The binder covers a largely helical, lysine-rich patch, bordered by loops and a strand, on its target, a DUF3168 domain-containing protein from Brachyspira. All structures and outcomes here are computed predictions, untested by experiment.

The target sequence is: MMNKAMYKILKRISQSSQVEIAGVYFDFVEDEKVDINNNYIVYSLETNKPRYEYEYSRSIYQVAVYSKDLTTALEIQKYIGKYFTTLREKIDNIEICGCSVDSETHSKSENDFYQAISIINILYKY

The binder, a nanobody, starts as: DVQLVESGGGLVQPGGSLRLSCAYSGSVTSIDDMDWYRQAPGKERELVAGIYKNEDTGADSTNYADSVKGRFTISRDSAKNTVYLQMNSLKPEDTAVYYCNADVYRGVRIYSYWGQGTQVTVSS

Backbone model:
Amino acid sequence: MMNKAMYKILKRISQSSQVEIAGVYFDFVEDEKVDINNNYIVYSLETNKPRYEYEYSRSIYQVAVYSKDLTTALEIQKYIGKYFTTLREKIDNIEICGCSVDSETHSKSENDFYQAISIINILYKY
Amino acid sequence: DVQLVESGGGLVQPGGSLRLSCAYSGSVTSIDDMDWYRQAPGKERELVAGIYKNEDTGADSTNYADSVKGRFTISRDSAKNTVYLQMNSLKPEDTAVYYCNADVYRGVRIYSYWGQGTQVTVSS
Repeated sequence: MMNKAMYKILKRISQSSQVEIAGVYFDFVEDEKVDINNNYIVYSLETNKPRYEYEYSRSIYQVAVYSKDLTTALEIQKYIGKYFTTLREKIDNIEICGCSVDSETHSKSENDFYQAISIINILYKY
Repeated sequence: DVQLVESGGGLVQPGGSLRLSCAYSGSVTSIDDMDWYRQAPGKERELVAGIYKNEDTGADSTNYADSVKGRFTISRDSAKNTVYLQMNSLKPEDTAVYYCNADVYRGVRIYSYWGQGTQVTVSS
């Protein structure tokens, strides 16, 4: 459920970004869709902290930006971080109550991609 | 494969109304989540409105960009495989190409499909 809401948020980010982003993917980009000239967002759930007896839950996501150009990857990463920092929104039956960027790192990935990774902490309720 | 076709765009004066339609077809029996986006010349594509199936109730939920709240209404007719965007009190800043977008869920994978767009021009 939170994965669907996360996809919708990242899709909005990808569409509103001044830098073109070819797609948003959970866990991995399918091989037939990979193009080294494209920029991608790949997200995955790092930690889920459900509060079954309380109305609030917390999820921690890894959001990775892939680009052949490091400056481009960092620009997208910065945009993602700014977007989440102020995000308060109800999506379907989930209310996003607060977000924080816990860390930002980057490295060179295999196949000449750069990888910029953000760890995003989301507080939400049903 | 899913195909989306927008229609209903055109030229309209400020204060006027238009209704956009997005007809969908293809390898799915229904599509739960559909959005309208728009892109003005030289600007990025922005979300206008979305219609979503609430997983708990099965009823539709809607969401609107602040700039269109109270003026635009998203709706759907599942029997016709069509989503509508009723646009009232149109302003020059609503001038854009309007795109229909659908997300199809197949397990944990999400596939996104876009229509070709329909031009809306608000000018006196």

Numbering runs sequentially along each chain rather than by an antibody scheme. Substitutions are always in the binder, and each mutant is compared with the parent sequence, the best design so far.

Is the Tyr52Glu+Tyr111Ala+Ser112Arg mutant predicted to retain less affinity than the parent sequence? No, it retains about the same. In CDR2, Glu52 keeps the tyrosine's contact with target Lys8 and adds salt bridges to target Lys8 and Arg12. In CDR3, Ala111 gives up a hydrogen bond to target Glu30, and Arg112 only grazes the surface. The pose shifts and binder Asp33 loses its salt bridges, so gains and losses may cancel. The parent sequence stays.

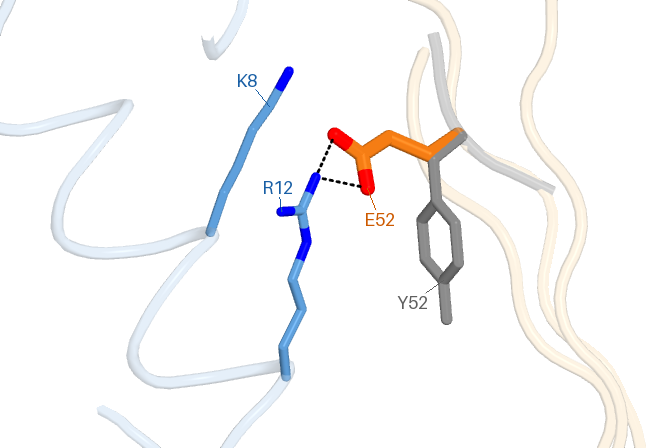
Tyr52Glu is shown near target Lys8 and Arg12, with the old side chain gray, the new one orange and target residues blue. In every panel, a dashed line is a polar contact in that particular model; the discussion ignores those that don't recur across predictions.

Does Tyr105Trp improve predicted binding? No, it makes it worse and is dropped. Tyr105, in CDR3, rests against target Lys4. With the larger ring the binder cannot be placed reliably, and the contacts do not reveal why.

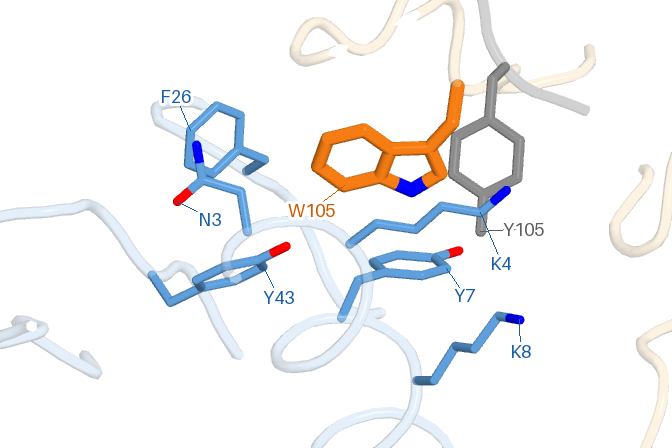
Tyr105Trp is shown near target Lys4, Tyr7 and Phe26.

Can you tell whether Asp103Phe improves or worsens modelled binding? It worsens it and is not kept. Asp103, in CDR3, forms a salt bridge with target Lys11. An uncharged ring cannot replace that pairing, which probably explains why the mutant has no dependable pose.

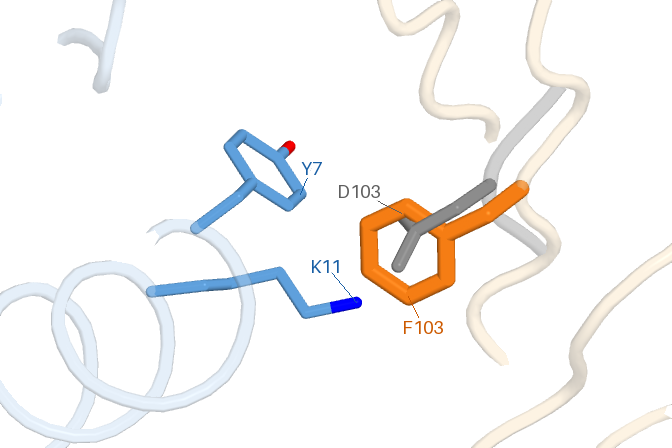
Asp103Phe is shown near target Tyr7 and Lys11.

Would Ile31Thr disrupt binding? No, predicted binding looks undisturbed. Neither side chain at this CDR1 position makes steady contact with the target. Binder Glu55 loses its salt bridge to target Lys4 at no apparent cost, and the parent sequence stands.

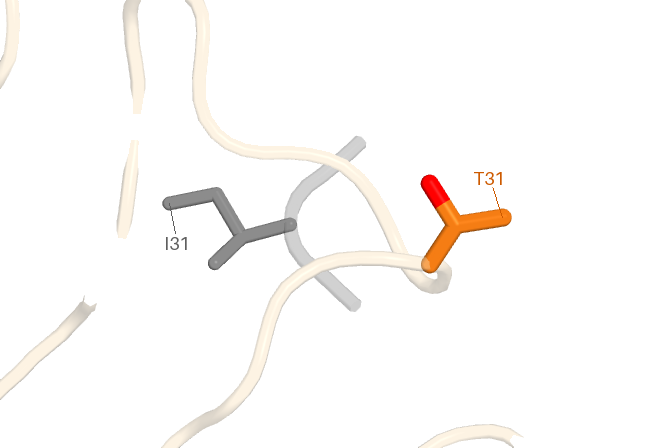
Ile31Thr is shown with no target residue close enough to draw.

Is the Lys53Tyr+Tyr111Asn+Ser112Ile mutant expected to bind worse? Yes, and it is set aside. Lys53 in CDR2 and Ser112 in CDR3 only brush the target, while Tyr111 hydrogen-bonds to target Glu30. The mutant's placement is uncertain, and since the earlier mutant with Ala111 tolerated losing that bond, the contacts offer no clear cause.

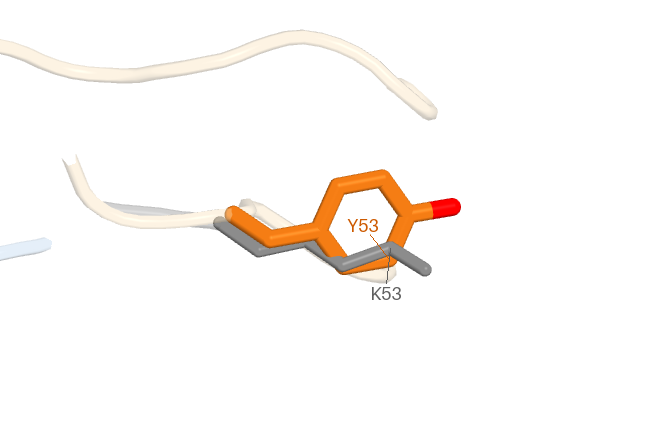
Lys53Tyr is shown with no target residue within drawing range.

What does Tyr52Asn do to the modelled interaction? Nothing notable; it holds. The tyrosine lies against target Lys8, whereas the smaller asparagine only skims target Lys8 and Asp92. The ring therefore seems dispensable, though the parent sequence is unchanged.

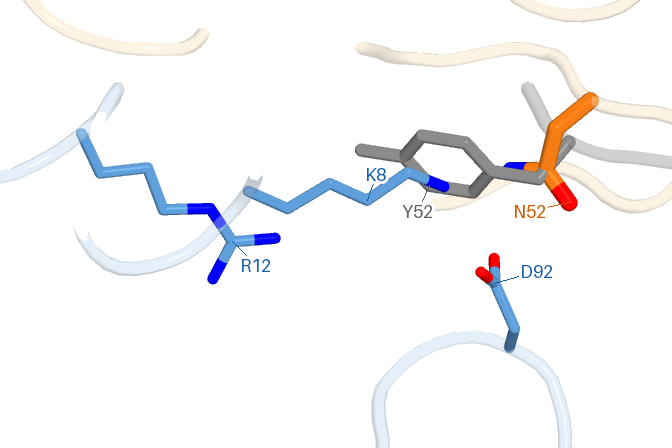
Tyr52Asn is shown near target Lys8, Arg12 and Asp92.

Does the Glu55Ser+Asp103Ser+Tyr111Glu mutant retain less predicted affinity? Yes, and it is discarded. It removes the CDR2 salt bridge from Glu55 to target Lys4, the one from Asp103 to target Lys11, and the tyrosine that bonds to target Glu30. No trustworthy pose emerges. Losing Asp103 is a plausible cause, given Asp103Phe, but is not isolated here.

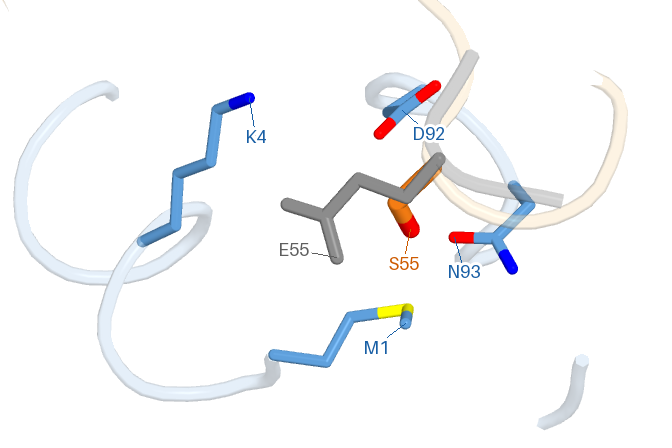
Glu55Ser is shown near target Met1, Lys4, Asp92 and Asn93.

Does Tyr52Ser+Val104Leu+Arg109Asn improve predicted binding? Yes, and this mutant becomes the parent sequence. Ser52 meets target Asp92 instead of Lys8, while CDR3 position 104 still makes no steady contact. Asn109 surrenders the arginine's salt bridge to target Glu30 and its hydrogen bonds to the backbone of target Phe26 and Phe28. Elsewhere, binder Arg45 and Asp103 gain backbone hydrogen bonds with target Ser16 and Lys4, respectively. The smaller side chains may let the binder settle differently, but no single substitution can be credited.

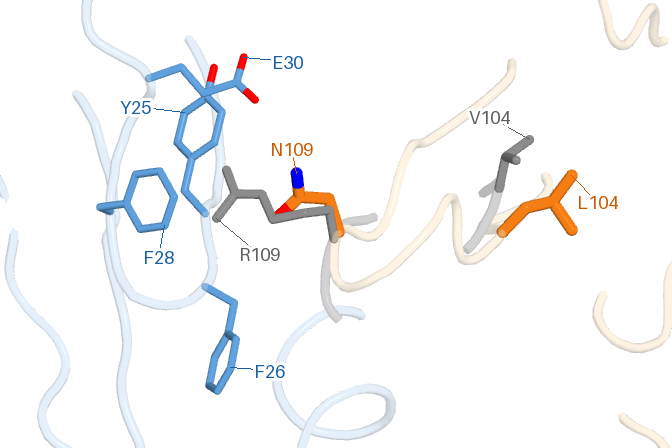
Arg109Asn and Val104Leu are shown with target Phe26, Phe28 and Glu30.

Does Asn54Leu+Glu55Gln+Tyr111Asp improve or worsen modelled binding? It worsens it greatly and is rejected. In the parent sequence, Asn54 of CDR2 sits against target Asn93, and Glu55 and Tyr111 make only glancing contacts. These modest interactions do not explain why the mutant lacks a reliable pose.

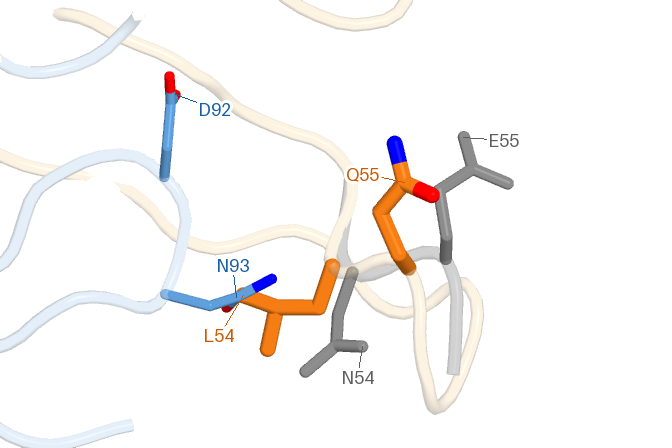
Asn54Leu and Glu55Gln are shown near target Asp92 and Asn93.

Would Asp103Gln+Tyr105Lys+Tyr111Lys disrupt predicted binding? Yes, severely, so the parent sequence stays. Gln103 cannot form the salt bridge to target Lys11, and the new lysines replace tyrosines beside target Lys4 and Lys33. The pose is unresolved, but adding positive charge opposite a basic surface is a likely liability.

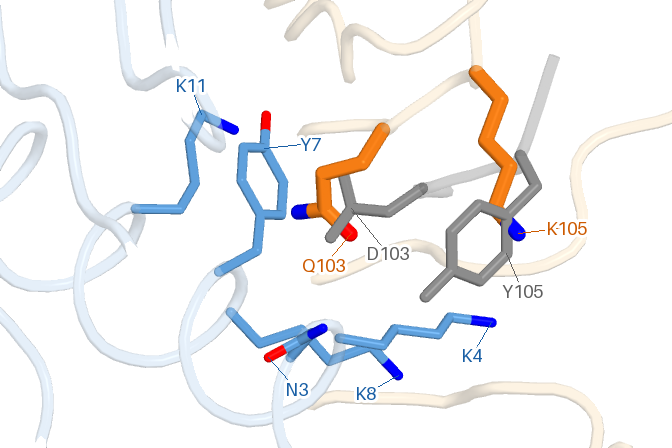
Asp103Gln and Tyr105Lys are shown near target Lys4, Tyr7 and Lys11.

Is the Ser52Val+Ile110Thr+Ser112Phe mutant expected to bind worse? Yes, far worse, and it is dropped. Ser52 touches target Asp92, Ile110 in CDR3 leans on target Lys4 and Tyr7, and Ser112 skims the surface. The mutant cannot be positioned with confidence. Valine may suit the acidic neighbor poorly, or threonine may weaken a nonpolar contact.

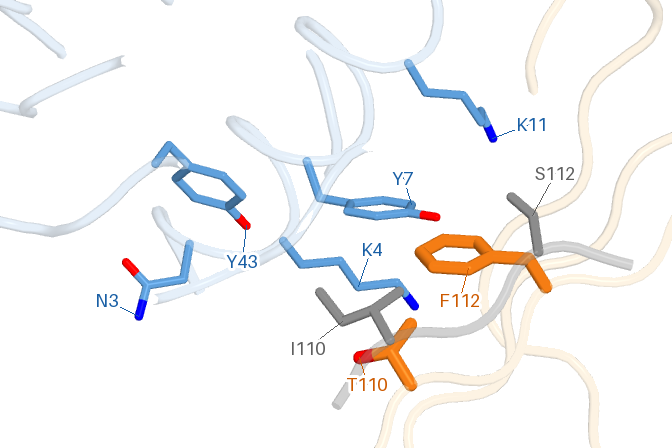
Ile110Thr and Ser112Phe are shown near target Lys4, Tyr7 and Lys11.

What does Asp33Asn+Ser52Thr+Asn54Phe do to the modelled interaction? It loosens it greatly and is not kept. Asp33, in CDR1, forms salt bridges with target Lys4 and Lys8, which asparagine cannot do. The other substitutions add bulk beside target Asp92 and Asn93. With no dependable pose, lost charge and crowding both remain possible causes.

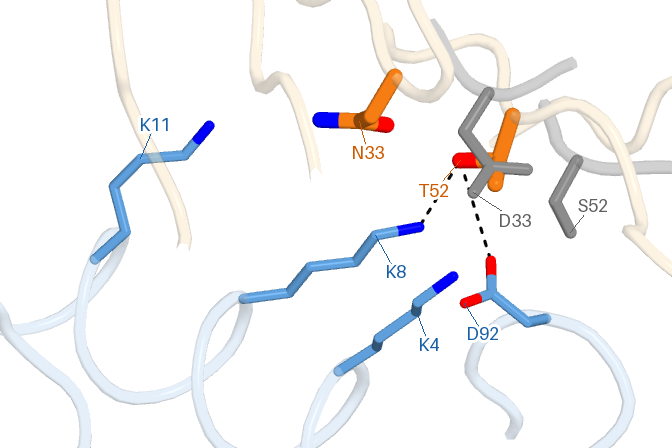
Asp33Asn and Ser52Thr are shown near target Lys4, Lys8 and Asp92.

Does the Asp35Ala+Ser52Asp+Asp103Asn mutant retain less predicted affinity? Yes, much less, and it is discarded. Asp35 in CDR1 lies near target Lys11 and Asp103 pairs with it, so both nearby negative charges disappear. Asp52 also puts an acid where serine meets target Asp92. Either effect could explain why no convincing pose is found.

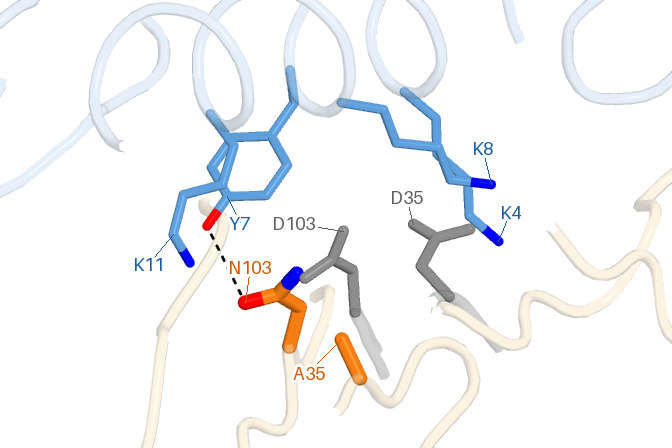
Asp103Asn and Asp35Ala are shown near target Tyr7, Lys8 and Lys11.

Does Tyr105Trp, made in the current parent sequence, improve predicted binding? Yes, and it is carried forward. Where tyrosine rests only on target Lys4, tryptophan spreads over target Asn3, Lys4, Tyr7 and Phe26, and its broader ring plausibly covers this partly aromatic patch better. Binder Ser52 also gains a hydrogen bond to target Asp92, and binder Val108 meets target Phe26 and Phe28. The same substitution hurts the starting design, so its benefit appears to depend on Tyr52Ser+Val104Leu+Arg109Asn.

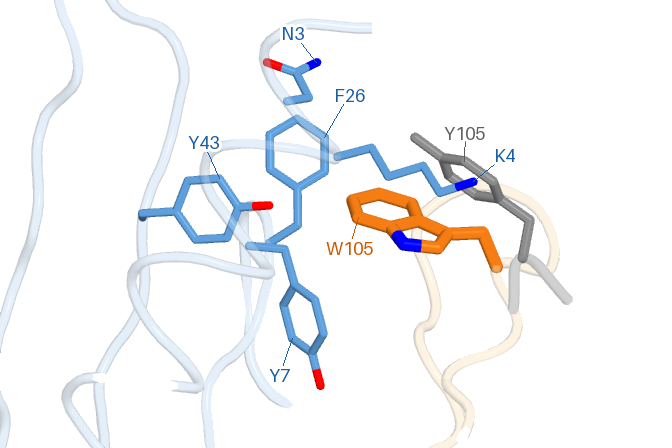
Tyr105Trp is shown with target Asn3, Lys4, Tyr7 and Phe26.

Does Ile31Val+Asp32Ser+Ser112Asn improve or worsen modelled binding? It worsens it sharply and is rejected. Ile31 and Asp32 in CDR1 make no steady target contact, and Ser112 merely grazes target Tyr7. The mutant's pose is unreliable, for reasons the contacts do not show.

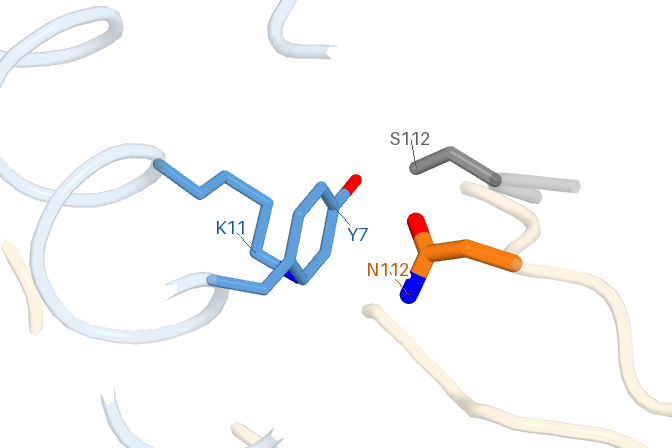
Ser112Asn is shown near target Tyr7 and Lys11.

Would Ile110Val disrupt binding? No, predicted binding is about the same. Valine is shorter but still nonpolar, and keeps the contact with target Tyr7. Binder Trp105 and Val108 lose contact with target Asn3 and Phe28, respectively, without evident penalty. The parent sequence stands.

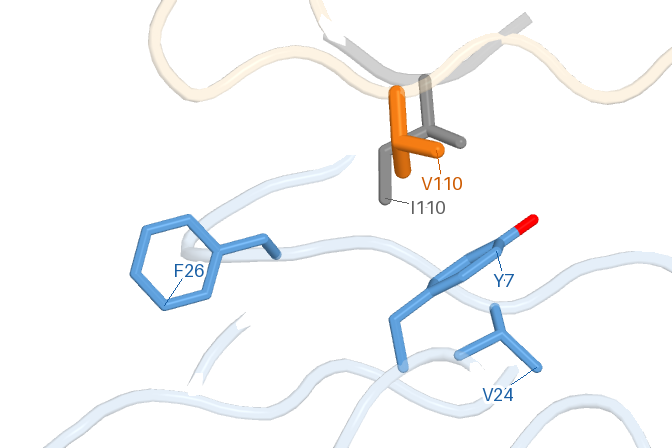
Ile110Val is shown near target Tyr7, Val24 and Phe26.

Is the Asn54Leu+Ile110Val+Tyr111Asp mutant expected to bind worse? No, better, and it becomes the parent sequence. Leu54 extends its contact from target Asn93 to Asp92, Val110 stays on target Tyr7, and Asp111 turns a glancing contact with target Lys33 into a salt bridge. Binder Arg106 gains a salt bridge to target Glu30, although binder Asp33 loses its own to target Lys8. Since Ile110Val alone is neutral, the other substitutions probably contribute. Both also appear with Glu55Gln in a much poorer mutant of an earlier parent, so context again seems to matter.

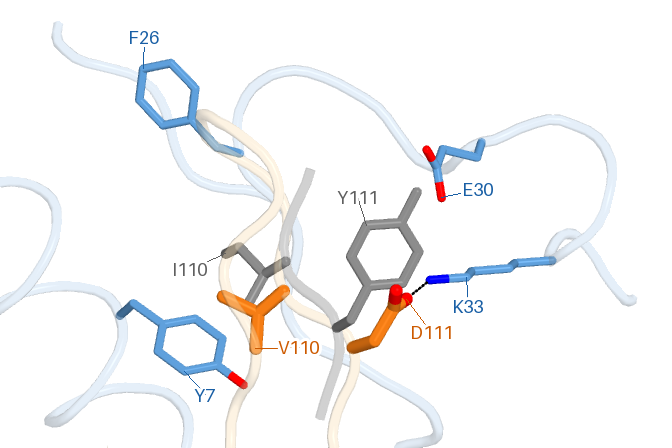
Ile110Val and Tyr111Asp are shown near target Tyr7, Glu30 and Lys33.

What does Asp32Ser+Ser52Tyr+Val108Asp do to the modelled interaction? It loosens it greatly and is dropped. Position 32 still makes no steady contact. Tyr52 trades the serine's hydrogen bonds to target Lys8 and Asp92 for contact with that aspartate and a bond to its backbone, while binder Ser61 loses its own bond there. Asp108 sets a charge against target Phe26, a ring that likely prefers valine. The causes cannot be separated.

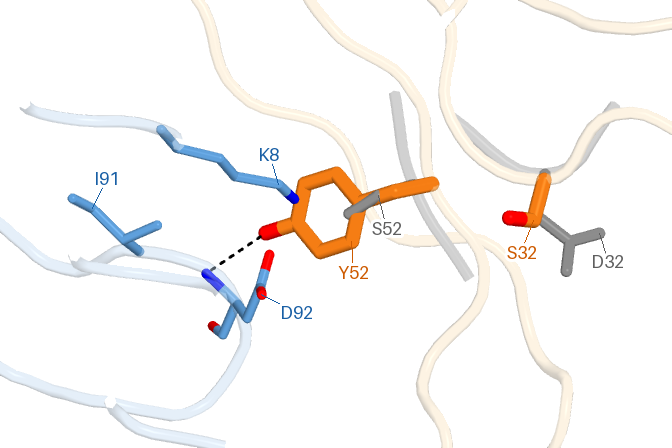
Ser52Tyr and Asp32Ser are shown with target Lys8, Ile91 and Asp92.

The best design overall carries Tyr52Ser+Asn54Leu+Val104Leu+Tyr105Trp+Arg109Asn+Ile110Val+Tyr111Asp. It has a confidently modelled interface and is predicted to bind far better than the starting design.

Its sequence is: DVQLVESGGGLVQPGGSLRLSCAYSGSVTSIDDMDWYRQAPGKERELVAGISKLEDTGADSTNYADSVKGRFTISRDSAKNTVYLQMNSLKPEDTAVYYCNADLWRGVNVDSYWGQGTQVTVSS

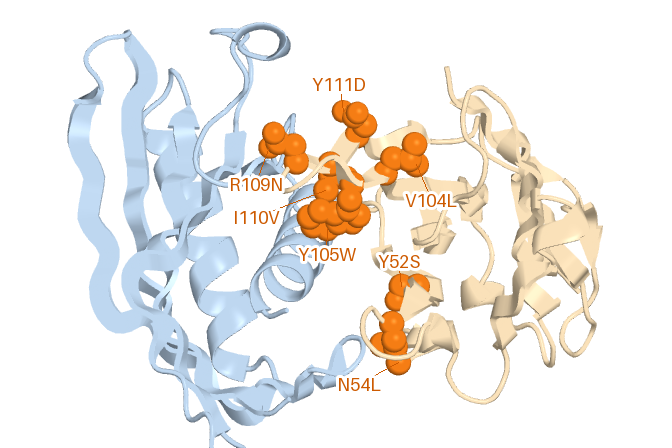
The final complex is shown with the target pale blue, the binder pale orange and side chains that differ from the start as orange spheres.

Against this target, the predictions favor acidic side chains facing the lysines: binder Asp103 at target Lys11, Asp33 at target Lys4 and Asp111 at target Lys33. Asp103 has the strongest support, as every mutant replacing it fares worse. Target Tyr7 and Phe26 suit nonpolar partners, namely binder Trp105, Val108 and isoleucine or valine at 110, though tryptophan helps only in the later background. The target loop at Asp92 and Asn93 is met by a small hydrogen-bonding serine at binder position 52, with Leu54 alongside. Unaltered framework residues, including binder Tyr37, Arg45 and Trp114, hold target Gln15.

The predictions disfavor removing the acid at 103. More tentatively, since the evidence comes from combined substitutions, they discourage adding lysines to CDR3, putting polar groups at 108 or 110, and replacing Ser52 once it is in place.